Side-chain substitutions in a minibinder designed against a bis(5'-nucleosyl)-tetraphosphatase

The target is the symmetrical bis(5'-nucleosyl)-tetraphosphatase of Anaerococcus, modelled with this sequence: MYNLEAWEDKLIADIGKKRFNHCKRVMKMALLLNSDIEEDKVKTAAILHDCAKYNEDKYMMLYGENIDSYQLQFKAVLHSFLGAEVAKKEYNINDNDVLDAIKYHTTGRENMTQLDKIIYLADAIEEKRNYPGVDHIRKLAKNDLDEAILYSLDHNITYIIEKNDLIHPLTIDARNYLIKEKNE

The starting binder is a 68-residue miniprotein: FVFPDEEKAIRVILRWLKARQPRKYANYSLDNPENKAIVAKKFKKFVKKSEKRWKENGETGKSSLYDQ

Predicted starting complex, target first:
Amino acid sequence: MYNLEAWEDKLIADIGKKRFNHCKRVMKMALLLNSDIEEDKVKTAAILHDCAKYNEDKYMMLYGENIDSYQLQFKAVLHSFLGAEVAKKEYNINDNDVLDAIKYHTTGRENMTQLDKIIYLADAIEEKRNYPGVDHIRKLAKNDLDEAILYSLDHNITYIIEKNDLIHPLTIDARNYLIKEKNE
Amino acid sequence: FVFPDEEKAIRVILRWLKARQPRKYANYSLDNPENKAIVAKKFKKFVKKSEKRWKENGETGKSSLYDQ
């Protein structure tokens, strides 16, 4: 499944060298966070997670019929939903766990799979991320993946509120699920 | 960029516009020739913009995952 040699030129053409290098750093971090998932799945989801980035208008025109109308109102997360369609159609990915990890990597969702969690968090804390609180998330991630994700979700929700942007309900669902699990 | 079905793309673009700007586009219909012309013009702009975007990508340093 994982085949970076076949994908690299198209990825760089679509998302640029800078974003491609980010995807490689996400893959490195995802492998460090991984304990139980087949590495082929982890590498594939990580390297392709942003494959629709910067080309949302093109990929909406090609594959947008497969995106629920509700999702179209959320500008900041559209690339992740399109990314699952692009990975499927342009990169021939048919593994649903991989496609879902790409689809939900920006919003999260309730009851995230281990792969979902690994990709969501690796994207937030890859080695060149530099924002207030990132080092605290990295510290939490060493001991408890769910605590690191909760902190990252709270950080993101706070930022979205400060920007007066829409909060995707899936992000709230993700947080509520983890809070309920923690209190059990 | 090659779009094998321009009519399908125009339908998707209108649906997208309605989702993002409901006050402006709520009553648009592709059965109305003036509405269709406006949406077709947006489609052609999106094609042109998409062809340029890869050269301007790679922005980093944003603090929110929603901005990535």
């Amino acid at each position: 499944m994982y085949n970076l040699e076949a994908w690299e030129d198209k990825l760089i053409a679509d998302i640029g060298k800078k974003r491609f290098n980010h995807c490689k750093r996400v893959m490195k971090m995802a492998l460090l966070l991984n304990s139980d998932i087949e590495e082929d799945k982890v590498k594939t989801a990580a390297i392709l997670h942003d494959c629709a980035k910067y080309n949302e208008d093109k990929y909406m025109m090609l594959y947008g019929e497969n995106i629920d109308s509700y999702q179209l109102q959320f500008k900041a997360v559209l690339h992740s939903f399109l990314g699952a369609e692009v990975a499927k159609k342009e990169y021939n990915i048919n593994d649903n766990d991989v496609l879902d990890a790409i689809k939900y990597h920006t919003t999260g969702r309730e009851n995230m799979t281990q792969l979902d969690k690994i990709i969501y968090l690796a994207d937030a804390i890859e080695e060149k991320r530099n924002y207030p609180g990132v080092d605290h998330i990295r510290k939490l991630a060493k001991n408890d993946l769910d605590e690191a994700i909760l902190y990252s979700l709270d950080h993101n929700i706070t930022y979205i509120i400060e920007k007066n942007d829409l909060i995707h309900p899936l992000t709230i669902d993700a947080r509520n699920y983890l809070i309920k699990e923690k209190n059990e | 960029f090659v779009f094998p079905d321009e009519e399908k793309a125009i339908r998707v673009i209108l649906r997208w516009l309605k989702a993002r700007q409901p006050r402006k586009y709520a009553n648009y219909s592709l059965d109305n020739p003036e509405n269709k012309a406006i949406v077709a013009k947006k489609f052609k702009k999106f094609v042109k913009k998409s062809e340029k975007r890869w050269k301007e990508n790679g922005e980093t340093g944003k603090s929110s995952l929603y901005d990535q």

The site lies mainly between target Tyr54 and Leu78. Target Met61 is surrounded by binder Phe3, Ala9 and Ile13 of the first helix, and Phe43, Phe46 and Val47 of the second. The first helix continues past target Glu65 to Leu72, while the second runs beside target Asp57 and Lys58. All structures and outcomes here are predictions from a structural model, plausible but untested by experiment. Each mutant is built from and compared with the working design, the best sequence up to that point.

The double mutant A19T, R53M ranks far worse than the start. Binder Ala19, in the first helix, originally rests on target Leu72, while Arg53, in the second, forms a salt bridge with target Asp57 and a hydrogen bond to the Tyr54 backbone. Threonine adds bulk and methionine removes a charge, but the mutant cannot be placed reliably on the target, so the cause is unresolved.

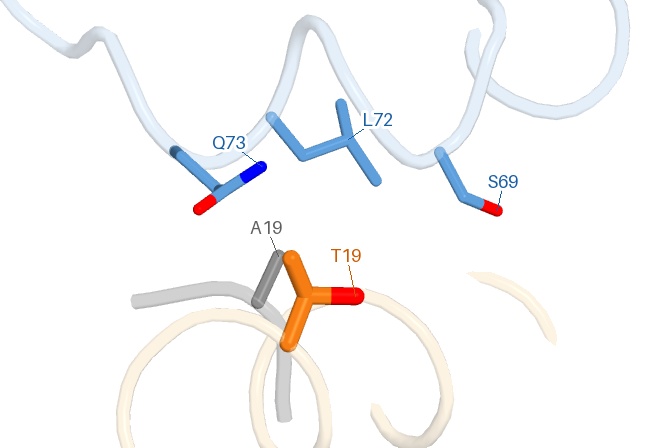
A19T beside target Ser69, Leu72 and Gln73, with the old side chain in gray, the new one in orange and target residues in blue. The close-ups each come from a single predicted structure, whose polar contacts are dashed; the text counts only contacts that most of the models share.

K62S leaves the ranking essentially unchanged and is not kept. Lys62, in the binder's C-terminal loop, has no stable partner on the target, and serine only grazes target Arg129, so little is exchanged at this position.

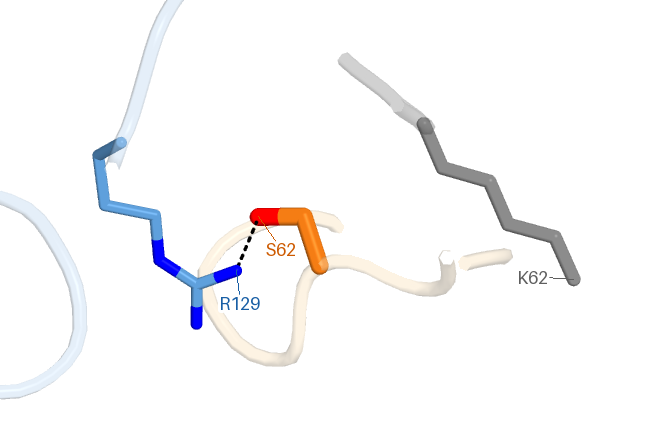
K62S near target Arg129, with the old binder superimposed on the new pose.

Together, A19L and S50I are strongly disfavored by the calculation, and no dependable complex emerges. Leucine enlarges the side chain facing target Leu72, and isoleucine replaces a second-helix serine that hydrogen-bonds to the backbone of target Lys58. Both enlargements of binder Ala19 accompany a large decline, which suggests limited room there, although neither is tested alone.

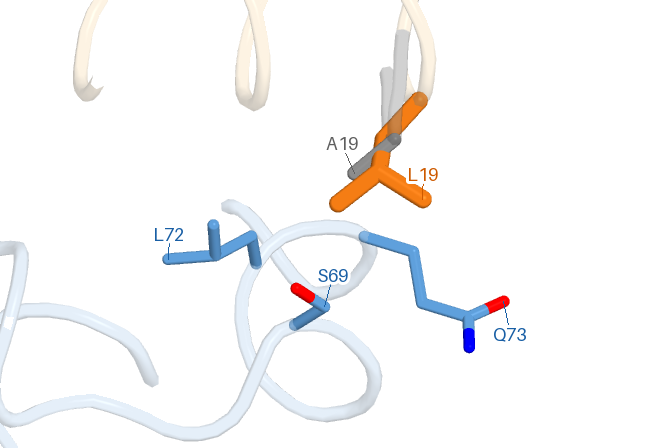
A19L beside target Ser69, Leu72 and Gln73, with the mutant superimposed on the earlier design's pose.

The mutant R20Q, R53K performs about as well as the start in silico and is set aside. In the first helix, glutamine removes a positive charge near target Lys75 and hydrogen-bonds to the Leu72 backbone. Binder Lys53 keeps none of the arginine's contacts, while binder Trp54 settles against target Ile15 and Gly16. Either the Arg53 salt bridge matters little or the gains offset its loss.

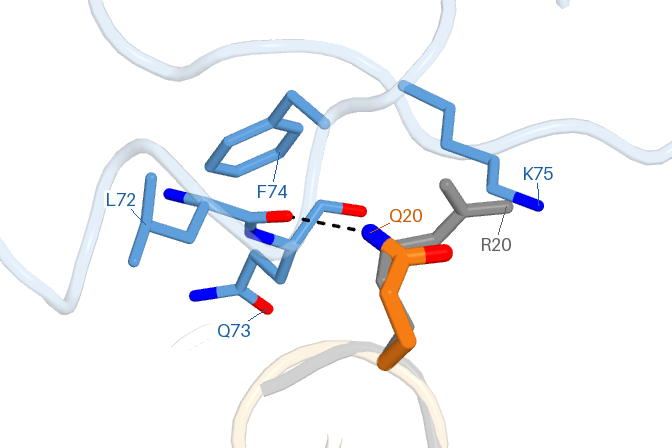
R20Q with target Leu72, Gln73, Phe74 and Lys75.

Combining V12N with G58L is predicted to improve binding greatly, and this mutant becomes the working design. Binder Val12, in the first helix, simply lies against target Met60, Gly64 and Glu65. Asparagine preserves that packing and adds hydrogen bonds to the backbone of target Met60, Met61 and Glu65 and to the Glu65 side chain. Its amide, both donor and acceptor, suits exposed backbone in a way valine cannot. In the second helix, Leu58 reaches target Ile15, giving a hydrophobic contact where glycine had none. Either substitution, or both, could account for the gain.

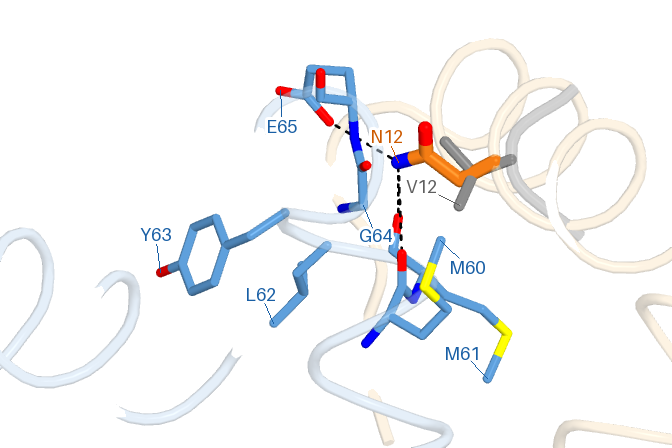
V12N beside the target segment from Met60 to Glu65.

W16L makes no appreciable difference to predicted binding, so tryptophan stays in the working design. This first-helix residue covers target Asp57, Met60, Leu72 and Leu78 and hydrogen-bonds to the Leu72 backbone. Leucine retains the packing on Met60 and Leu72, and binder Arg20 now bonds to that backbone. A smaller hydrophobic residue apparently suffices.

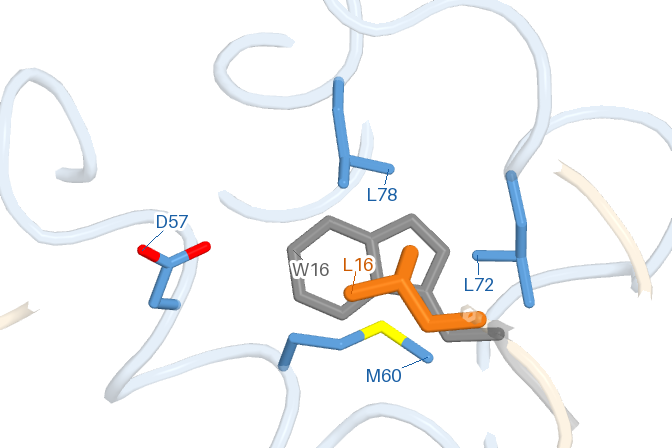
W16L among target Asp57, Met60, Leu72 and Leu78.

F43D with L58Y underperforms by a wide margin in silico. Binder Phe43 packs against target Met61, whereas aspartate hardly reaches it and brings a charge to a nonpolar cluster. Binder Tyr58 meets target Ile12 instead of Ile15, the binder shifts, and its Ser50 loses a hydrogen bond to target Asp57. Disruption around Met61 is a plausible cause, though the tyrosine may contribute.

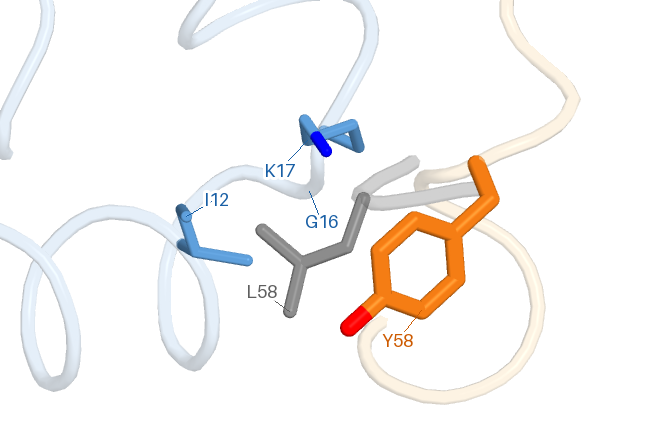
L58Y near target Ile12, Gly16 and Lys17, with the old binder superimposed on the new pose.

The single substitution I13F is favored by the calculation and is carried forward. Both side chains contact target Met61, but an aromatic ring may fit the polarizable sulfur and methyl group of methionine better. Elsewhere, the backbone of binder Asp67 gains a hydrogen bond to target Arg129, and binder Trp16 largely withdraws from target Asp57 and Leu72.

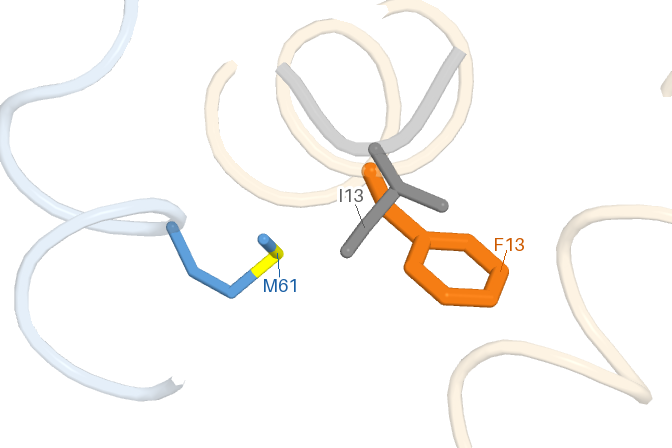
I13F beside target Met61.

With V2M, the ranking holds steady and valine is retained. Both residues, in the binder's N-terminal loop, only brush target Leu62, so the longer side chain seems to find nothing more to hold.

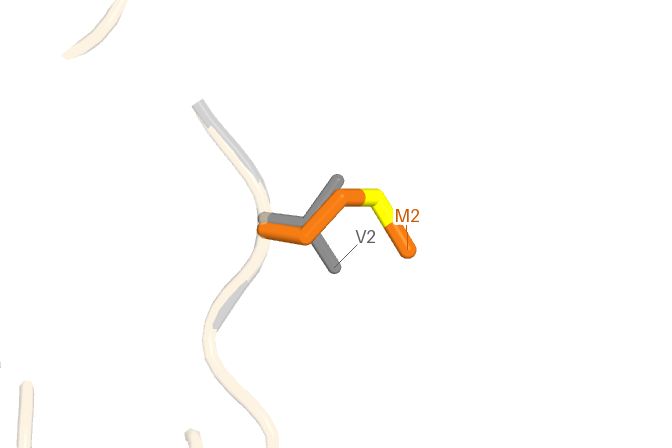
V2M, with no target residue close enough to be drawn.

The calculation is indifferent to R53Q with E59D, both in the second helix, and neither is adopted. Glutamine gives up the salt bridge to target Asp57, while either acid at binder position 59 makes only marginal contact with target Lys18. As with R53K, the salt bridge appears dispensable, which points toward A19T as the likelier problem in the first mutant.

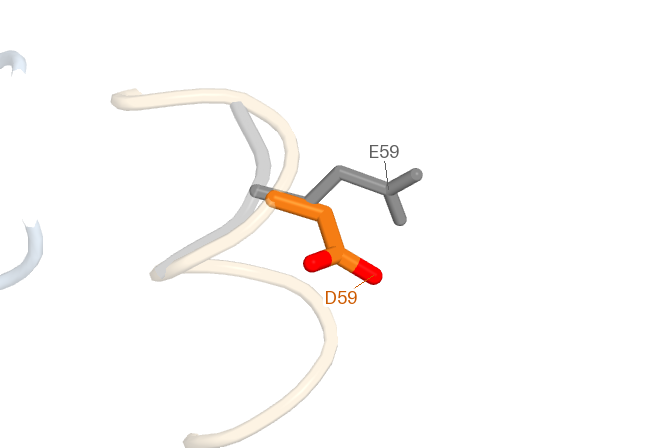
E59D, with no target residue near enough to be shown.

Pairing F43M with L58Y is predicted to impair binding. Binder Met43 still lies against target Met61, although binder Ala9 no longer does. Binder Tyr58 spreads over target Asp14, Ile15 and Gly16 and hydrogen-bonds to the Ile12 backbone, so a broader footprint does not ensure a better design. The decline is milder than with F43D, L58Y, consistent with a preference for nonpolar residues at position 43, but the working design has since changed and neither substitution is isolated.

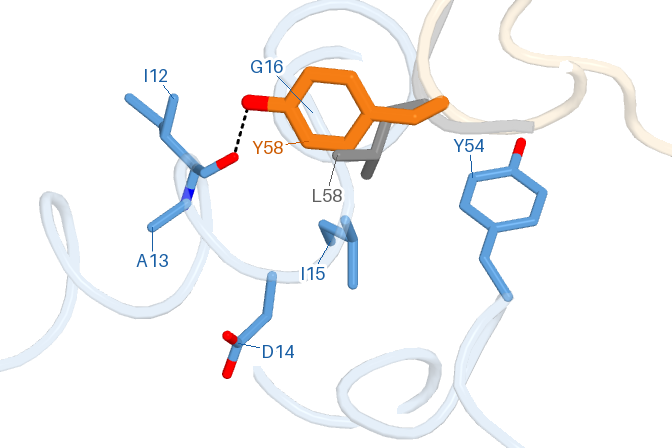
L58Y with target Ile12 through Gly16 and Tyr54.

A9S ranks level with the working design and is not retained. Serine maintains alanine's contact with target Met61 and adds a hydrogen bond to its backbone. The new bond may merely repay the cost of removing water from the hydroxyl.

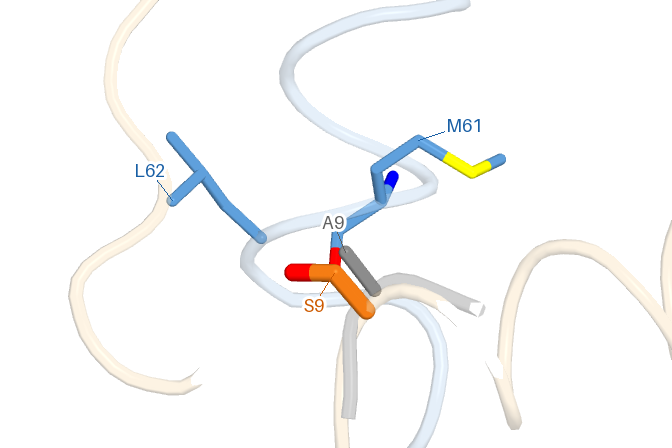
A9S beside target Met61 and Leu62.

The mutant N12T, W54Y ranks worse. Threonine touches target Met60 and Gly64 but reproduces none of the asparagine's hydrogen bonds, and binder Lys8 loses its bond to the backbone of target Leu62. In the second helix, tyrosine keeps tryptophan's contacts with target Asp14, Tyr54 and Asn55 and adds a bond to the Ala13 backbone. Loss of the binder's Asn12 network is therefore the more likely explanation, though it is not tested separately.

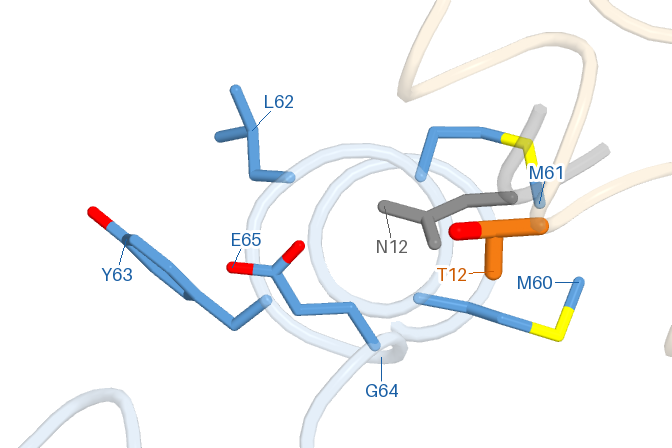
N12T beside target residues Met60 to Glu65.

R15K with W16L outperforms the working design in silico, and both first-helix substitutions are kept. Lysine preserves arginine's hydrogen bonds to the backbone of target Gly64 and Ile67 and its contact with Leu72, while trading a hydrogen bond to target Ser69 for packing against Ser69 and Met60. Binder Trp16 is only loosely engaged by this stage, whereas leucine sits against target Met60 and Leu72. Since W16L was neutral before I13F, the gain may come from lysine, from a better fit of leucine beside Phe13, or from the combination.

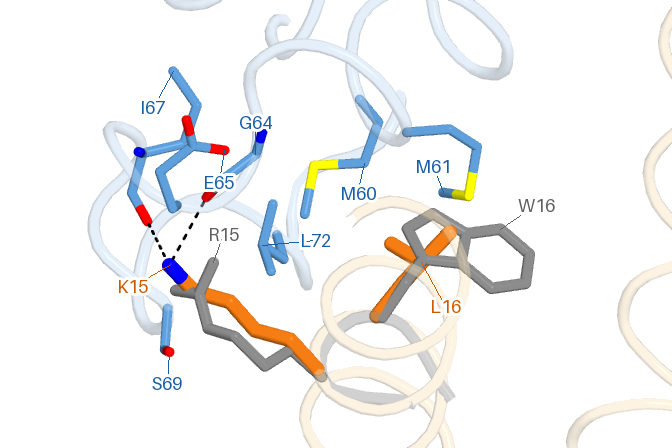
R15K and W16L with target Met60, Met61, Gly64, Glu65, Ile67, Ser69 and Leu72.

S63T has no clear effect on predicted binding and is left out. Serine and threonine alike only skim target Arg19 from the binder's C-terminal loop, leaving the added methyl group without an evident role.

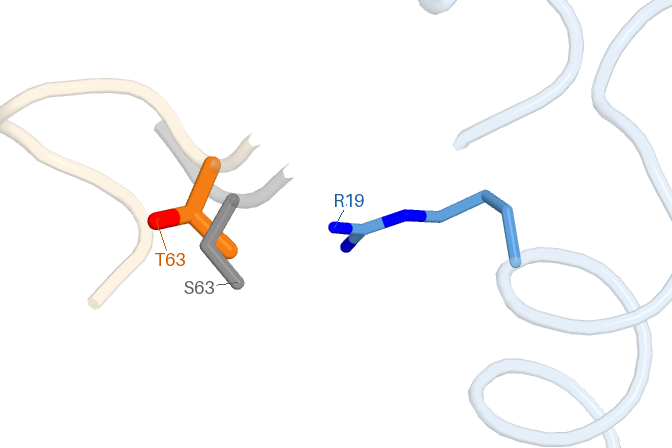
S63T near target Arg19.

The best design overall carries V12N, I13F, R15K, W16L and G58L, ranks far better than the start and has a confidently predicted interface: FVFPDEEKAIRNFLKLLKARQPRKYANYSLDNPENKAIVAKKFKKFVKKSEKRWKENLETGKSSLYDQ

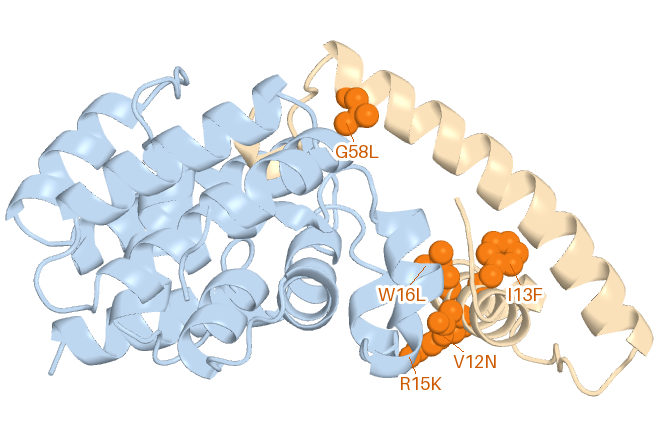
The final complex, with the target in pale blue, the binder in pale orange and side chains that differ from the start as orange spheres.

The predictions favor a binder that encloses target Met61 in nonpolar, largely aromatic side chains, here phenylalanines at positions 3, 13, 43 and 46, with a small residue at 9. The adjacent target backbone calls for polar partners, supplied by binder Asn12, Lys15 and Lys8, the last also pairing with target Glu65. Leucine suits binder position 16, against target Met60 and Leu72, and position 58, against target Ile15. Of the retained substitutions, only I13F shows a benefit on its own, and the others are supported as pairs.

The calculation disfavors mutants that enlarge binder Ala19, replace Phe43 or Asn12, or place isoleucine at 50 or tyrosine at 58, although each of these cautions rests on double mutants. The substitutions tried at peripheral binder positions 2, 59, 62 and 63 change little, and the Arg53 salt bridge appears optional. Predicted binding seems to depend chiefly on close nonpolar packing around target Met61 and well-placed hydrogen bonds to the backbone beside it.